# Designing an antibody Fv against Ycf34

The target is the bacterial iron-sulfur protein Ycf34: MCICVDCRWVDRCQAYHAVERQHGVDHLSDVPDFEPRSPRIHVSVMDLPGGGAGIEWDVRACSSFTPDPGRWGRLRPGQAVPD

The starting Fv, numbered sequentially along each chain (H: heavy, L: light, target residues unprefixed): VH: QVQLQQSDAELVKPGASVKISCKASGYNFTEHYMHWVKQKPEQGLEWIGYIDPEDGETKYNEKFKGKATLTADKSSSTAYMQLNSLTSEDSAVYFCKMNAYLYWGQGTTLTVSS VL: DIVMTQSQKFMSTSLGNRVSVTCKASQNIRHLLAWFQQKPGQSPKTLIYSASYRHSGVPDRFTGSGSGTDFTLTINNVQSEDLAEYFCQQYYSYPLTFGGGTKLEIK

All structures and binding outcomes here are computed predictions, with no measured affinities behind them.

## The edge near Ala61 and the CDR3 loops

What happens with L:Y49E/L:Y53N?

Result: Predicted binding stays about the same, so the starting design remains the incumbent, the best so far. Framework residue L:Tyr49 only grazes Arg40 and the Ala61–Ser63 stretch, and glutamate makes no lasting contact. In CDR-L2, L:Tyr53 rests against Arg40 and Ala61, while asparagine just brushes Ala61. These rings seem to contribute little.

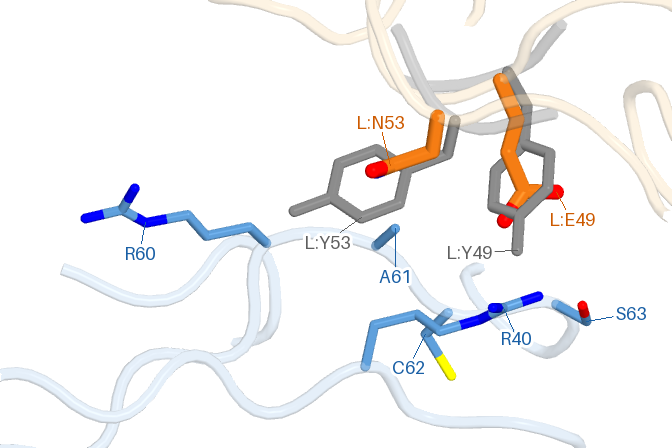
L:Y49E/L:Y53N near Arg40 and Arg60–Ser63, with old side chains gray, new ones orange and target residues blue. Throughout, dashed lines are the polar contacts of just the one model drawn; the description keeps to bonds found in a majority of the models.

How does H:H32Q/L:Y49W compare?

Result: This candidate also leaves predicted binding essentially unchanged and is set aside. In CDR-H1, H:Gln32 hydrogen-bonds to Ser64, which histidine simply leaned against. The larger L:Trp49 covers Ala61, Cys62 and Ser63, but H:Ala100 loses Pro67. Added surface at this edge brings no evident net gain.

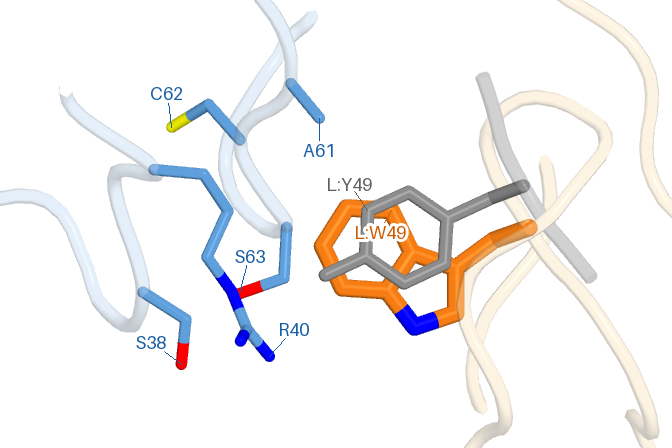
L:Y49W beside Arg40 and Ala61–Ser63.

What does H:Y101E/L:S93N do?

Result: The pair is predicted to boost binding greatly, and it becomes the incumbent. In CDR-H3, H:Tyr101 hydrogen-bonds to the Cys62 backbone, whereas glutamate lies against Pro67 in a shifted pose. L:Asn93, like serine, only skims Pro69.

H:Glu31 leaves Phe34 and gains a salt bridge to Arg37, a hydrogen bond to Ser64 and a backbone hydrogen bond with Trp9. Meanwhile H:Glu54 loses its salt bridge to Arg8, and H:Asn99 its bond to the Ser63 backbone. The benefit may come from this reseating, though neither substitution is tested alone.

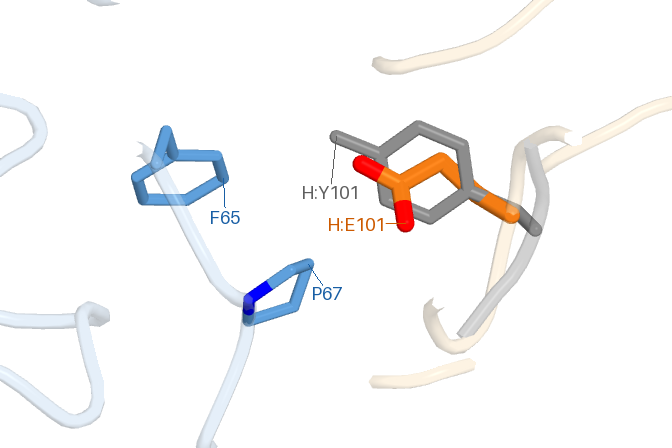
H:Y101E near Phe65 and Pro67, with the old binder laid onto the new pose.

## The Arg8–Arg12 patch

What follows from H:E54S/H:E101L?

Result: These substitutions are predicted to diminish binding and are dropped. H:Glu54, in CDR-H2, lies against Trp9 and forms a salt bridge with Arg12. Short, neutral serine only brushes Arg8 and Trp9. H:Leu101 keeps the Pro67 contact, and L:Leu32 gains one with Asp6. The lost charge pair is a plausible cost, but position 101 may share responsibility.

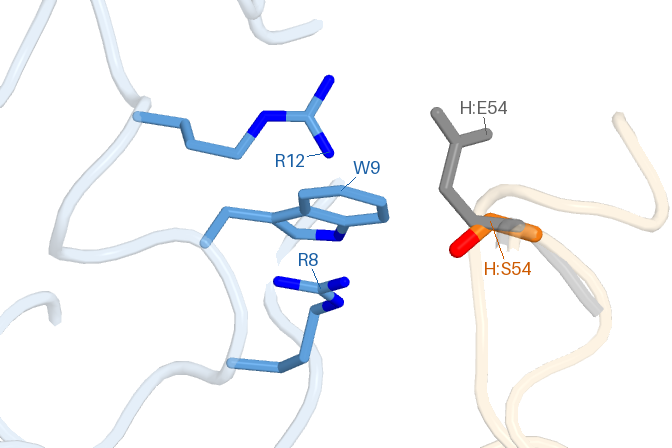
H:E54S beside Arg8, Trp9 and Arg12.

How does H:E54A/L:R30K fare?

Result: Predicted binding diminishes sharply, and the incumbent stands. Alanine gives up both Trp9 and Arg12, and the pose shifts. In CDR-L1, L:Lys30 preserves the salt bridge that arginine makes with Asp6. Suspicion therefore falls mainly on H:Ala54, which has neither the charge nor the reach for this basic patch.

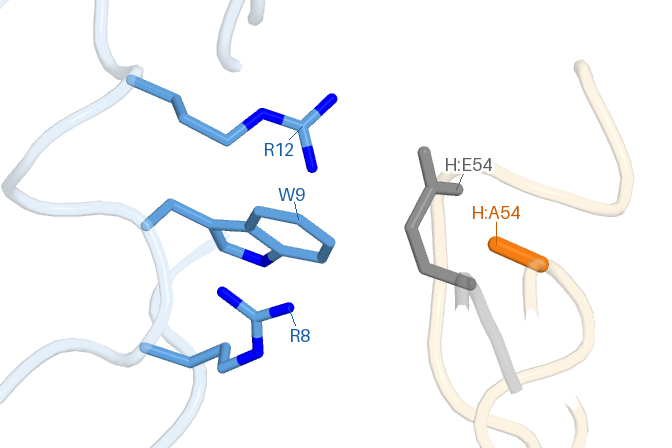
H:E54A beside Arg8, Trp9 and Arg12.

## Around Thr66–Pro69

What is the effect of H:Y33F/L:L96F?

Result: This candidate is predicted to boost binding and takes over as incumbent. In CDR-H1, H:Phe33 keeps tyrosine's contacts with Arg8, Thr66 and Asp68, giving up only the hydrogen bond to Asp68. In CDR-L3, L:Phe96 reaches Pro69, where leucine had no stable contact. Aromatic faces pair well with proline rings, which may explain some of the gain.

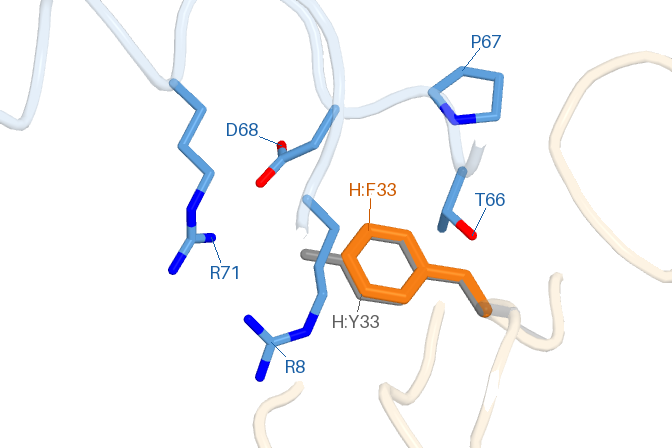
H:Y33F among Arg8, Thr66, Pro67 and Asp68.

What comes of H:E57Q/L:Y92N?

Result: A boost in binding is predicted, so both substitutions are carried forward in a new incumbent. H:Glu57, in CDR-H2, only grazes Arg71, and glutamine has no persistent contact. At CDR-L3 position 92, tyrosine and asparagine alike just skim Pro69. The contacts do not explain the improvement.

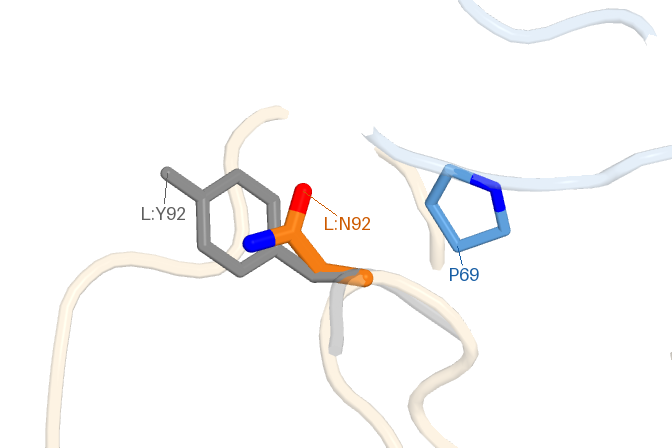
L:Y92N near Pro69.

Where does H:F33Y/H:D52E lead?

Result: It is predicted to diminish binding and is not kept. H:Tyr33 restores the hydrogen bond to Asp68. In CDR-H2, H:Glu52 retains aspartate's salt bridge with Arg8 and also presses against that residue. More contact is not automatically better: the hydroxyl may be costly to bury, or the longer acid may fit less comfortably.

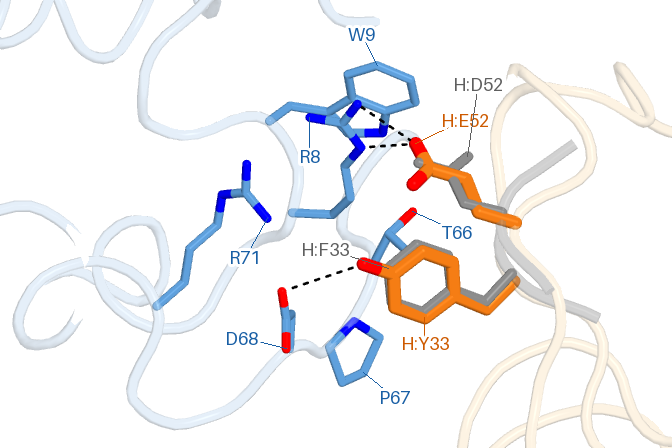
H:F33Y/H:D52E near Arg8, Trp9, Thr66 and Asp68.

## The light-chain loops

What happens with L:Y91I/L:Y94F?

Result: The changes are predicted to diminish binding severely, leaving the incumbent in place. In CDR-L3, L:Ile91 still meets Pro67, as tyrosine does. L:Phe94 stays against Pro69 but lacks the hydroxyl that bonds to Asp68. Elsewhere H:His32 loses its bond to the Phe65 backbone and H:Glu101 loses Pro67, suggesting that these tyrosines help seat the heavy chain too.

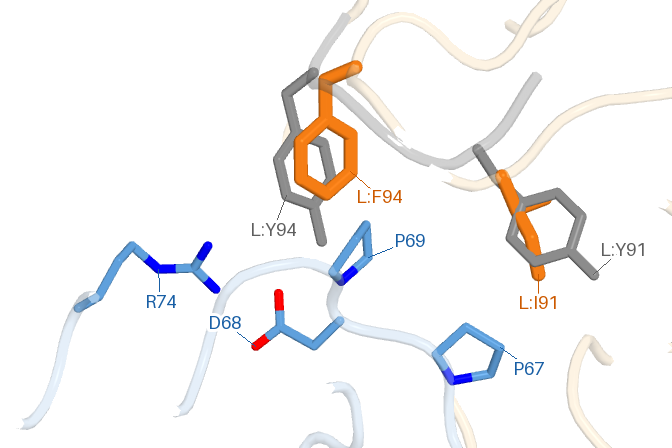
L:Y91I/L:Y94F beside Pro67, Asp68 and Pro69.

And with L:Y91L/L:Y94F?

Result: Again predicted binding diminishes steeply, and the candidate is dropped. L:Leu91 only brushes Pro67 and Pro69, and the bond from position 94 to Asp68 is again missing. H:Glu31 trades Ser64 for Phe34, H:His32 loses the Ser63 backbone, and L:Tyr53 gains Ala61. Both candidates remove the ring at 91 and the hydroxyl at 94, so their costs cannot be separated.

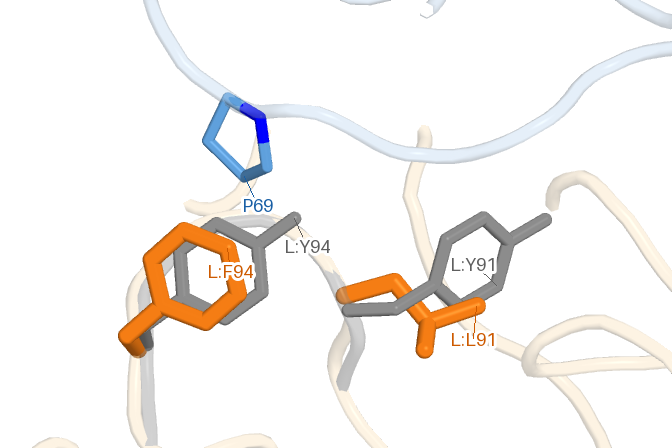
L:Y91L/L:Y94F near Pro69, with the old binder laid onto the new pose.

What does L:R30A/L:Y94D do?

Result: This pair is predicted to diminish binding greatly and is discarded. No reliable pose emerges, so its contacts are unknown. Alanine cannot reproduce the salt bridge from L:Arg30 to Asp6. Aspartate replaces the tyrosine that engages Asp68 and Pro69, and it could repel Asp68.

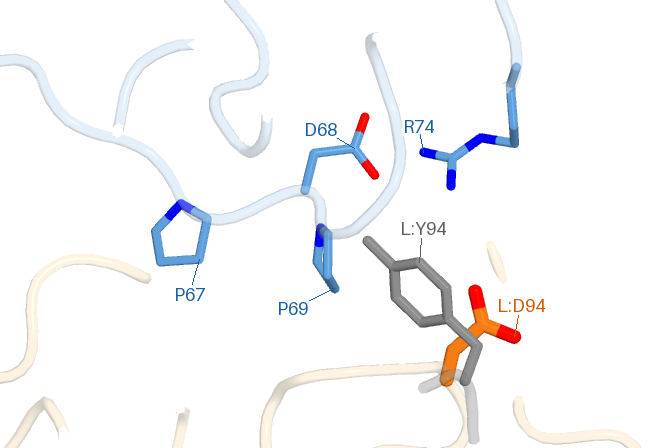
L:Y94D near Pro67, Asp68 and Pro69, with the variant laid onto the incumbent's pose.

## The heavy-chain loops and their neighbors

How does H:E54D/H:N99A compare?

Result: Binding is predicted to diminish, so the incumbent stays. H:Asp54 keeps Trp9 and the Arg12 salt bridge, and adds one to Arg8. In CDR-H3, H:Ala99 loses asparagine's hydrogen bond to the Phe65 backbone and its contact with Pro67, although H:Ala100 picks up that proline. With the acid preserved at 54, the missing amide is the likelier cause.

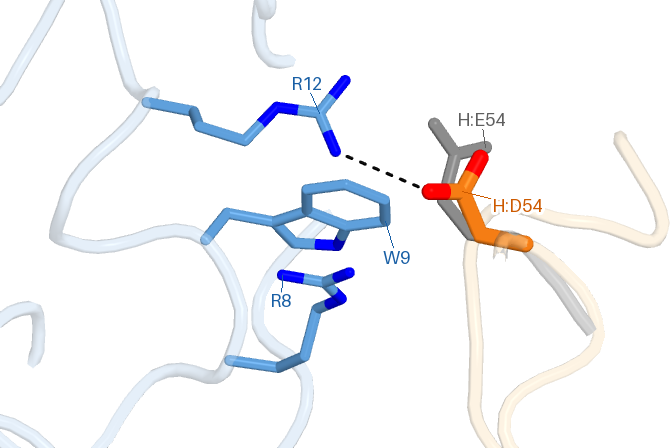
H:E54D beside Arg8, Trp9 and Arg12.

What follows from H:H32S/H:F33D?

Result: The candidate is predicted to diminish binding drastically and is not adopted. Its position on the target is too uncertain to assign contacts. In the incumbent, H:His32 rests on Ser64 and hydrogen-bonds to Thr66 and the backbones of Ser63 and Phe65, while H:Phe33 spans Arg8, Thr66 and Asp68. Small side chains probably cannot fill this space, and aspartate may also repel Asp68.

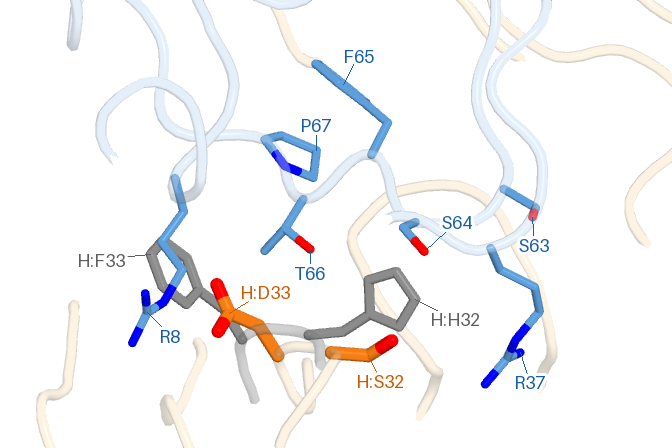
H:H32S/H:F33D near Arg8 and Ser63–Pro67.

What is the effect of H:E101L/L:N92Y?

Result: Predicted binding diminishes greatly, and the incumbent holds. H:Leu101 touches Pro67 as glutamate does, and L:Tyr92 skims Pro69 as asparagine does, while H:Asn99 loses Pro67. These modest changes hardly explain so large a drop. Still, both candidates with H:Leu101 fall behind, hinting that glutamate offers something beyond contact with the proline.

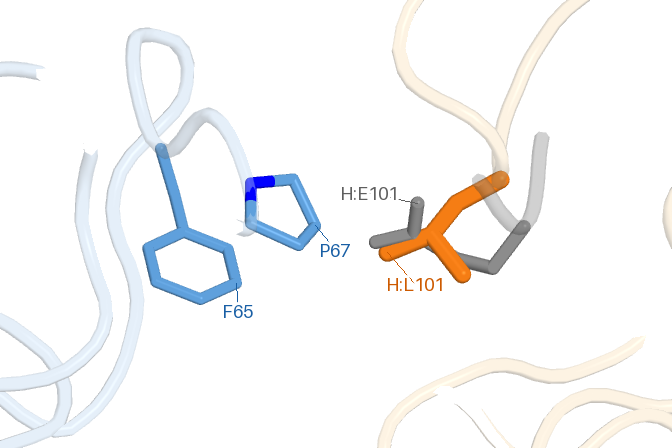
H:E101L beside Phe65 and Pro67.

How does H:H32Y/H:F33N fare?

Result: Together they are predicted to diminish binding, and neither is kept. H:Tyr32 retains Ser64 and the bond to the Ser63 backbone, exchanging histidine's bonds to Phe65 and Thr66 for one to Arg37. H:Asn33 touches Thr66 but no longer Arg8 or Asp68, presumably because it lacks the ring's breadth.

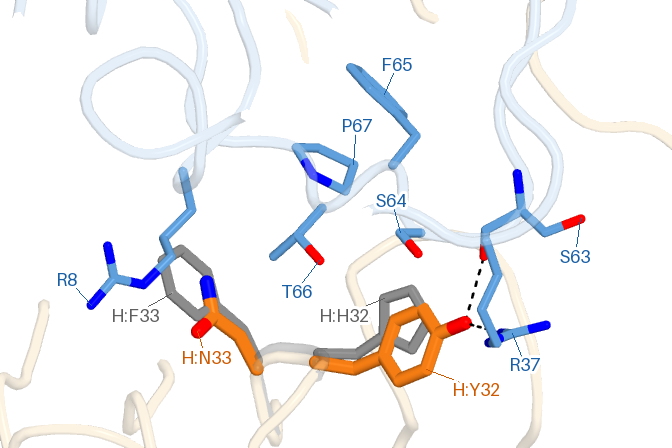
H:H32Y/H:F33N near Arg8, Arg37 and Ser63–Pro67.

What comes of H:D55T/L:Y94E?

Result: The prediction is diminished binding, so the incumbent remains. H:Asp55, in CDR-H2, forms a salt bridge with Arg8, which threonine only grazes. L:Glu94 holds neither Asp68 nor Pro69. An acid seems a poor match beside Asp68, though either loss could contribute.

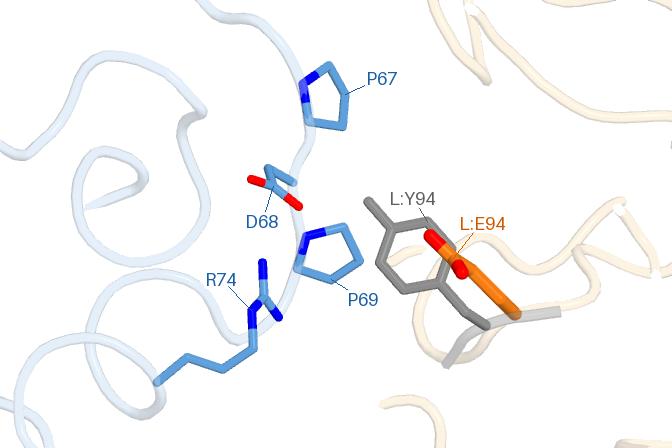
L:Y94E near Pro67, Asp68 and Pro69.

Where does H:H32Y/H:D55L lead?

Result: Predicted binding is about level with the incumbent, which is retained. H:Tyr32 again engages Arg37, Ser63 and Ser64, while H:Leu55 gives up the salt bridge and just brushes Arg8. Unless the effects cancel, both substitutions are tolerated. That points to H:F33N and L:Y94E as the costlier changes in the previous two candidates.

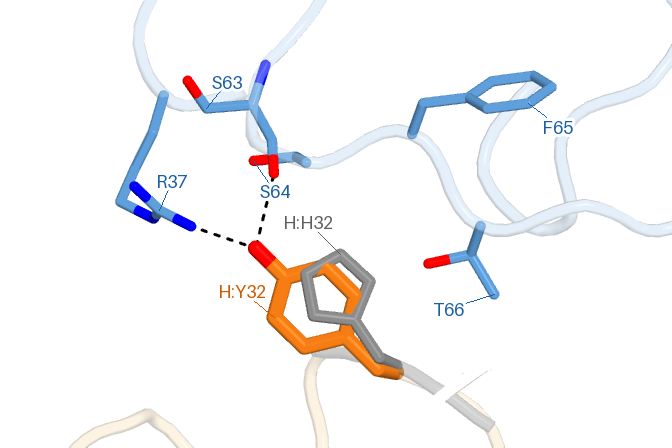
H:H32Y beside Arg37 and Ser63–Thr66.

What happens with H:F33N/H:D55S?

Result: This combination is predicted to diminish binding and is set aside. H:Asn33 again keeps only Thr66. H:Ser55 loses the salt bridge to Arg8, although H:Glu54 forms one instead. Since position 55 appears able to do without its charge, the missing ring at 33 is the more likely cause.

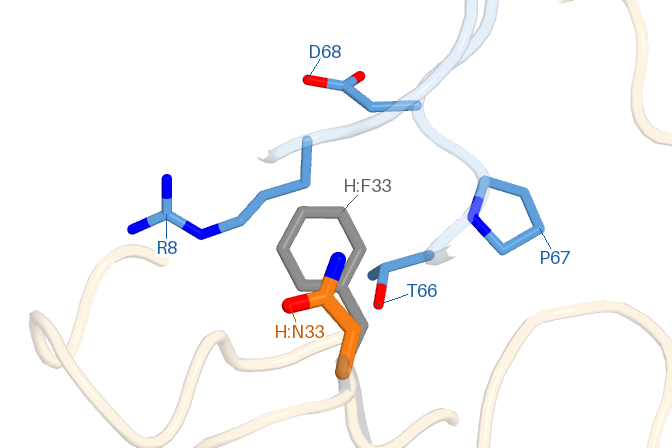
H:F33N near Arg8, Thr66, Pro67 and Asp68.

## What Ycf34 wants from a binder

The best design carries H:Y33F/H:E57Q/H:Y101E/L:Y92N/L:S93N/L:L96F. It has a confidently modelled interface and is predicted to boost binding greatly over the start.

Its sequence is: VH: QVQLQQSDAELVKPGASVKISCKASGYNFTEHFMHWVKQKPEQGLEWIGYIDPEDGQTKYNEKFKGKATLTADKSSSTAYMQLNSLTSEDSAVYFCKMNAELYWGQGTTLTVSS VL: DIVMTQSQKFMSTSLGNRVSVTCKASQNIRHLLAWFQQKPGQSPKTLIYSASYRHSGVPDRFTGSGSGTDFTLTINNVQSEDLAEYFCQQYNNYPFTFGGGTKLEIK

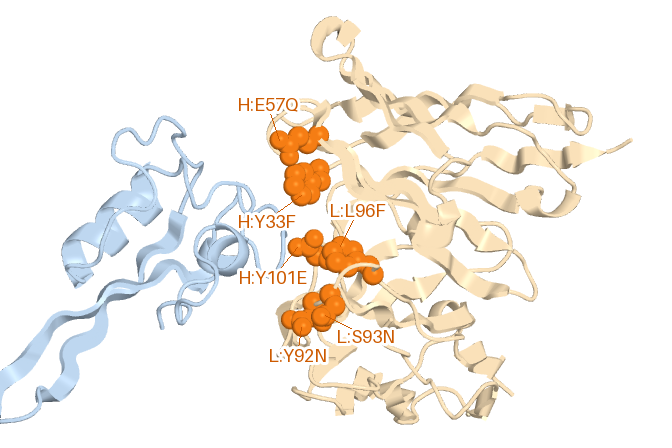
The final complex, with the target pale blue, the binder pale orange and side chains that differ from the start as orange spheres.

The predictions favor a binder that follows the target's Ser63–Pro69 loop with rings and hydrogen bonds. H:Phe33 lies across Arg8, Thr66 and Asp68, L:Tyr91 meets Pro67, and L:Tyr94 and L:Phe96 meet Pro69, with the L:Tyr94 hydroxyl reaching Asp68. H:His32 and H:Asn99 bond to the loop's backbone, and tyrosine appears acceptable at H:32.

Around that loop, they favor complementary charges: H:Glu31 for Arg37, H:Asp52 for Arg8, an acid at H:54 for Arg12, and a basic residue at L:30 for Asp6. The charge at H:55 seems more dispensable, and the rings at L:49 and L:53 appear to matter little. H:Glu101, H:Gln57, L:Asn92 and L:Asn93 are worth retaining, although their own contacts do not show why.

The changes to avoid are small polar residues at H:33, small neutral ones at H:54, alanine at H:99, leucine at H:101, aliphatic residues at L:91, and acids or loss of the hydroxyl at L:94. Every candidate changes two positions, so these preferences remain inferences from paired predictions.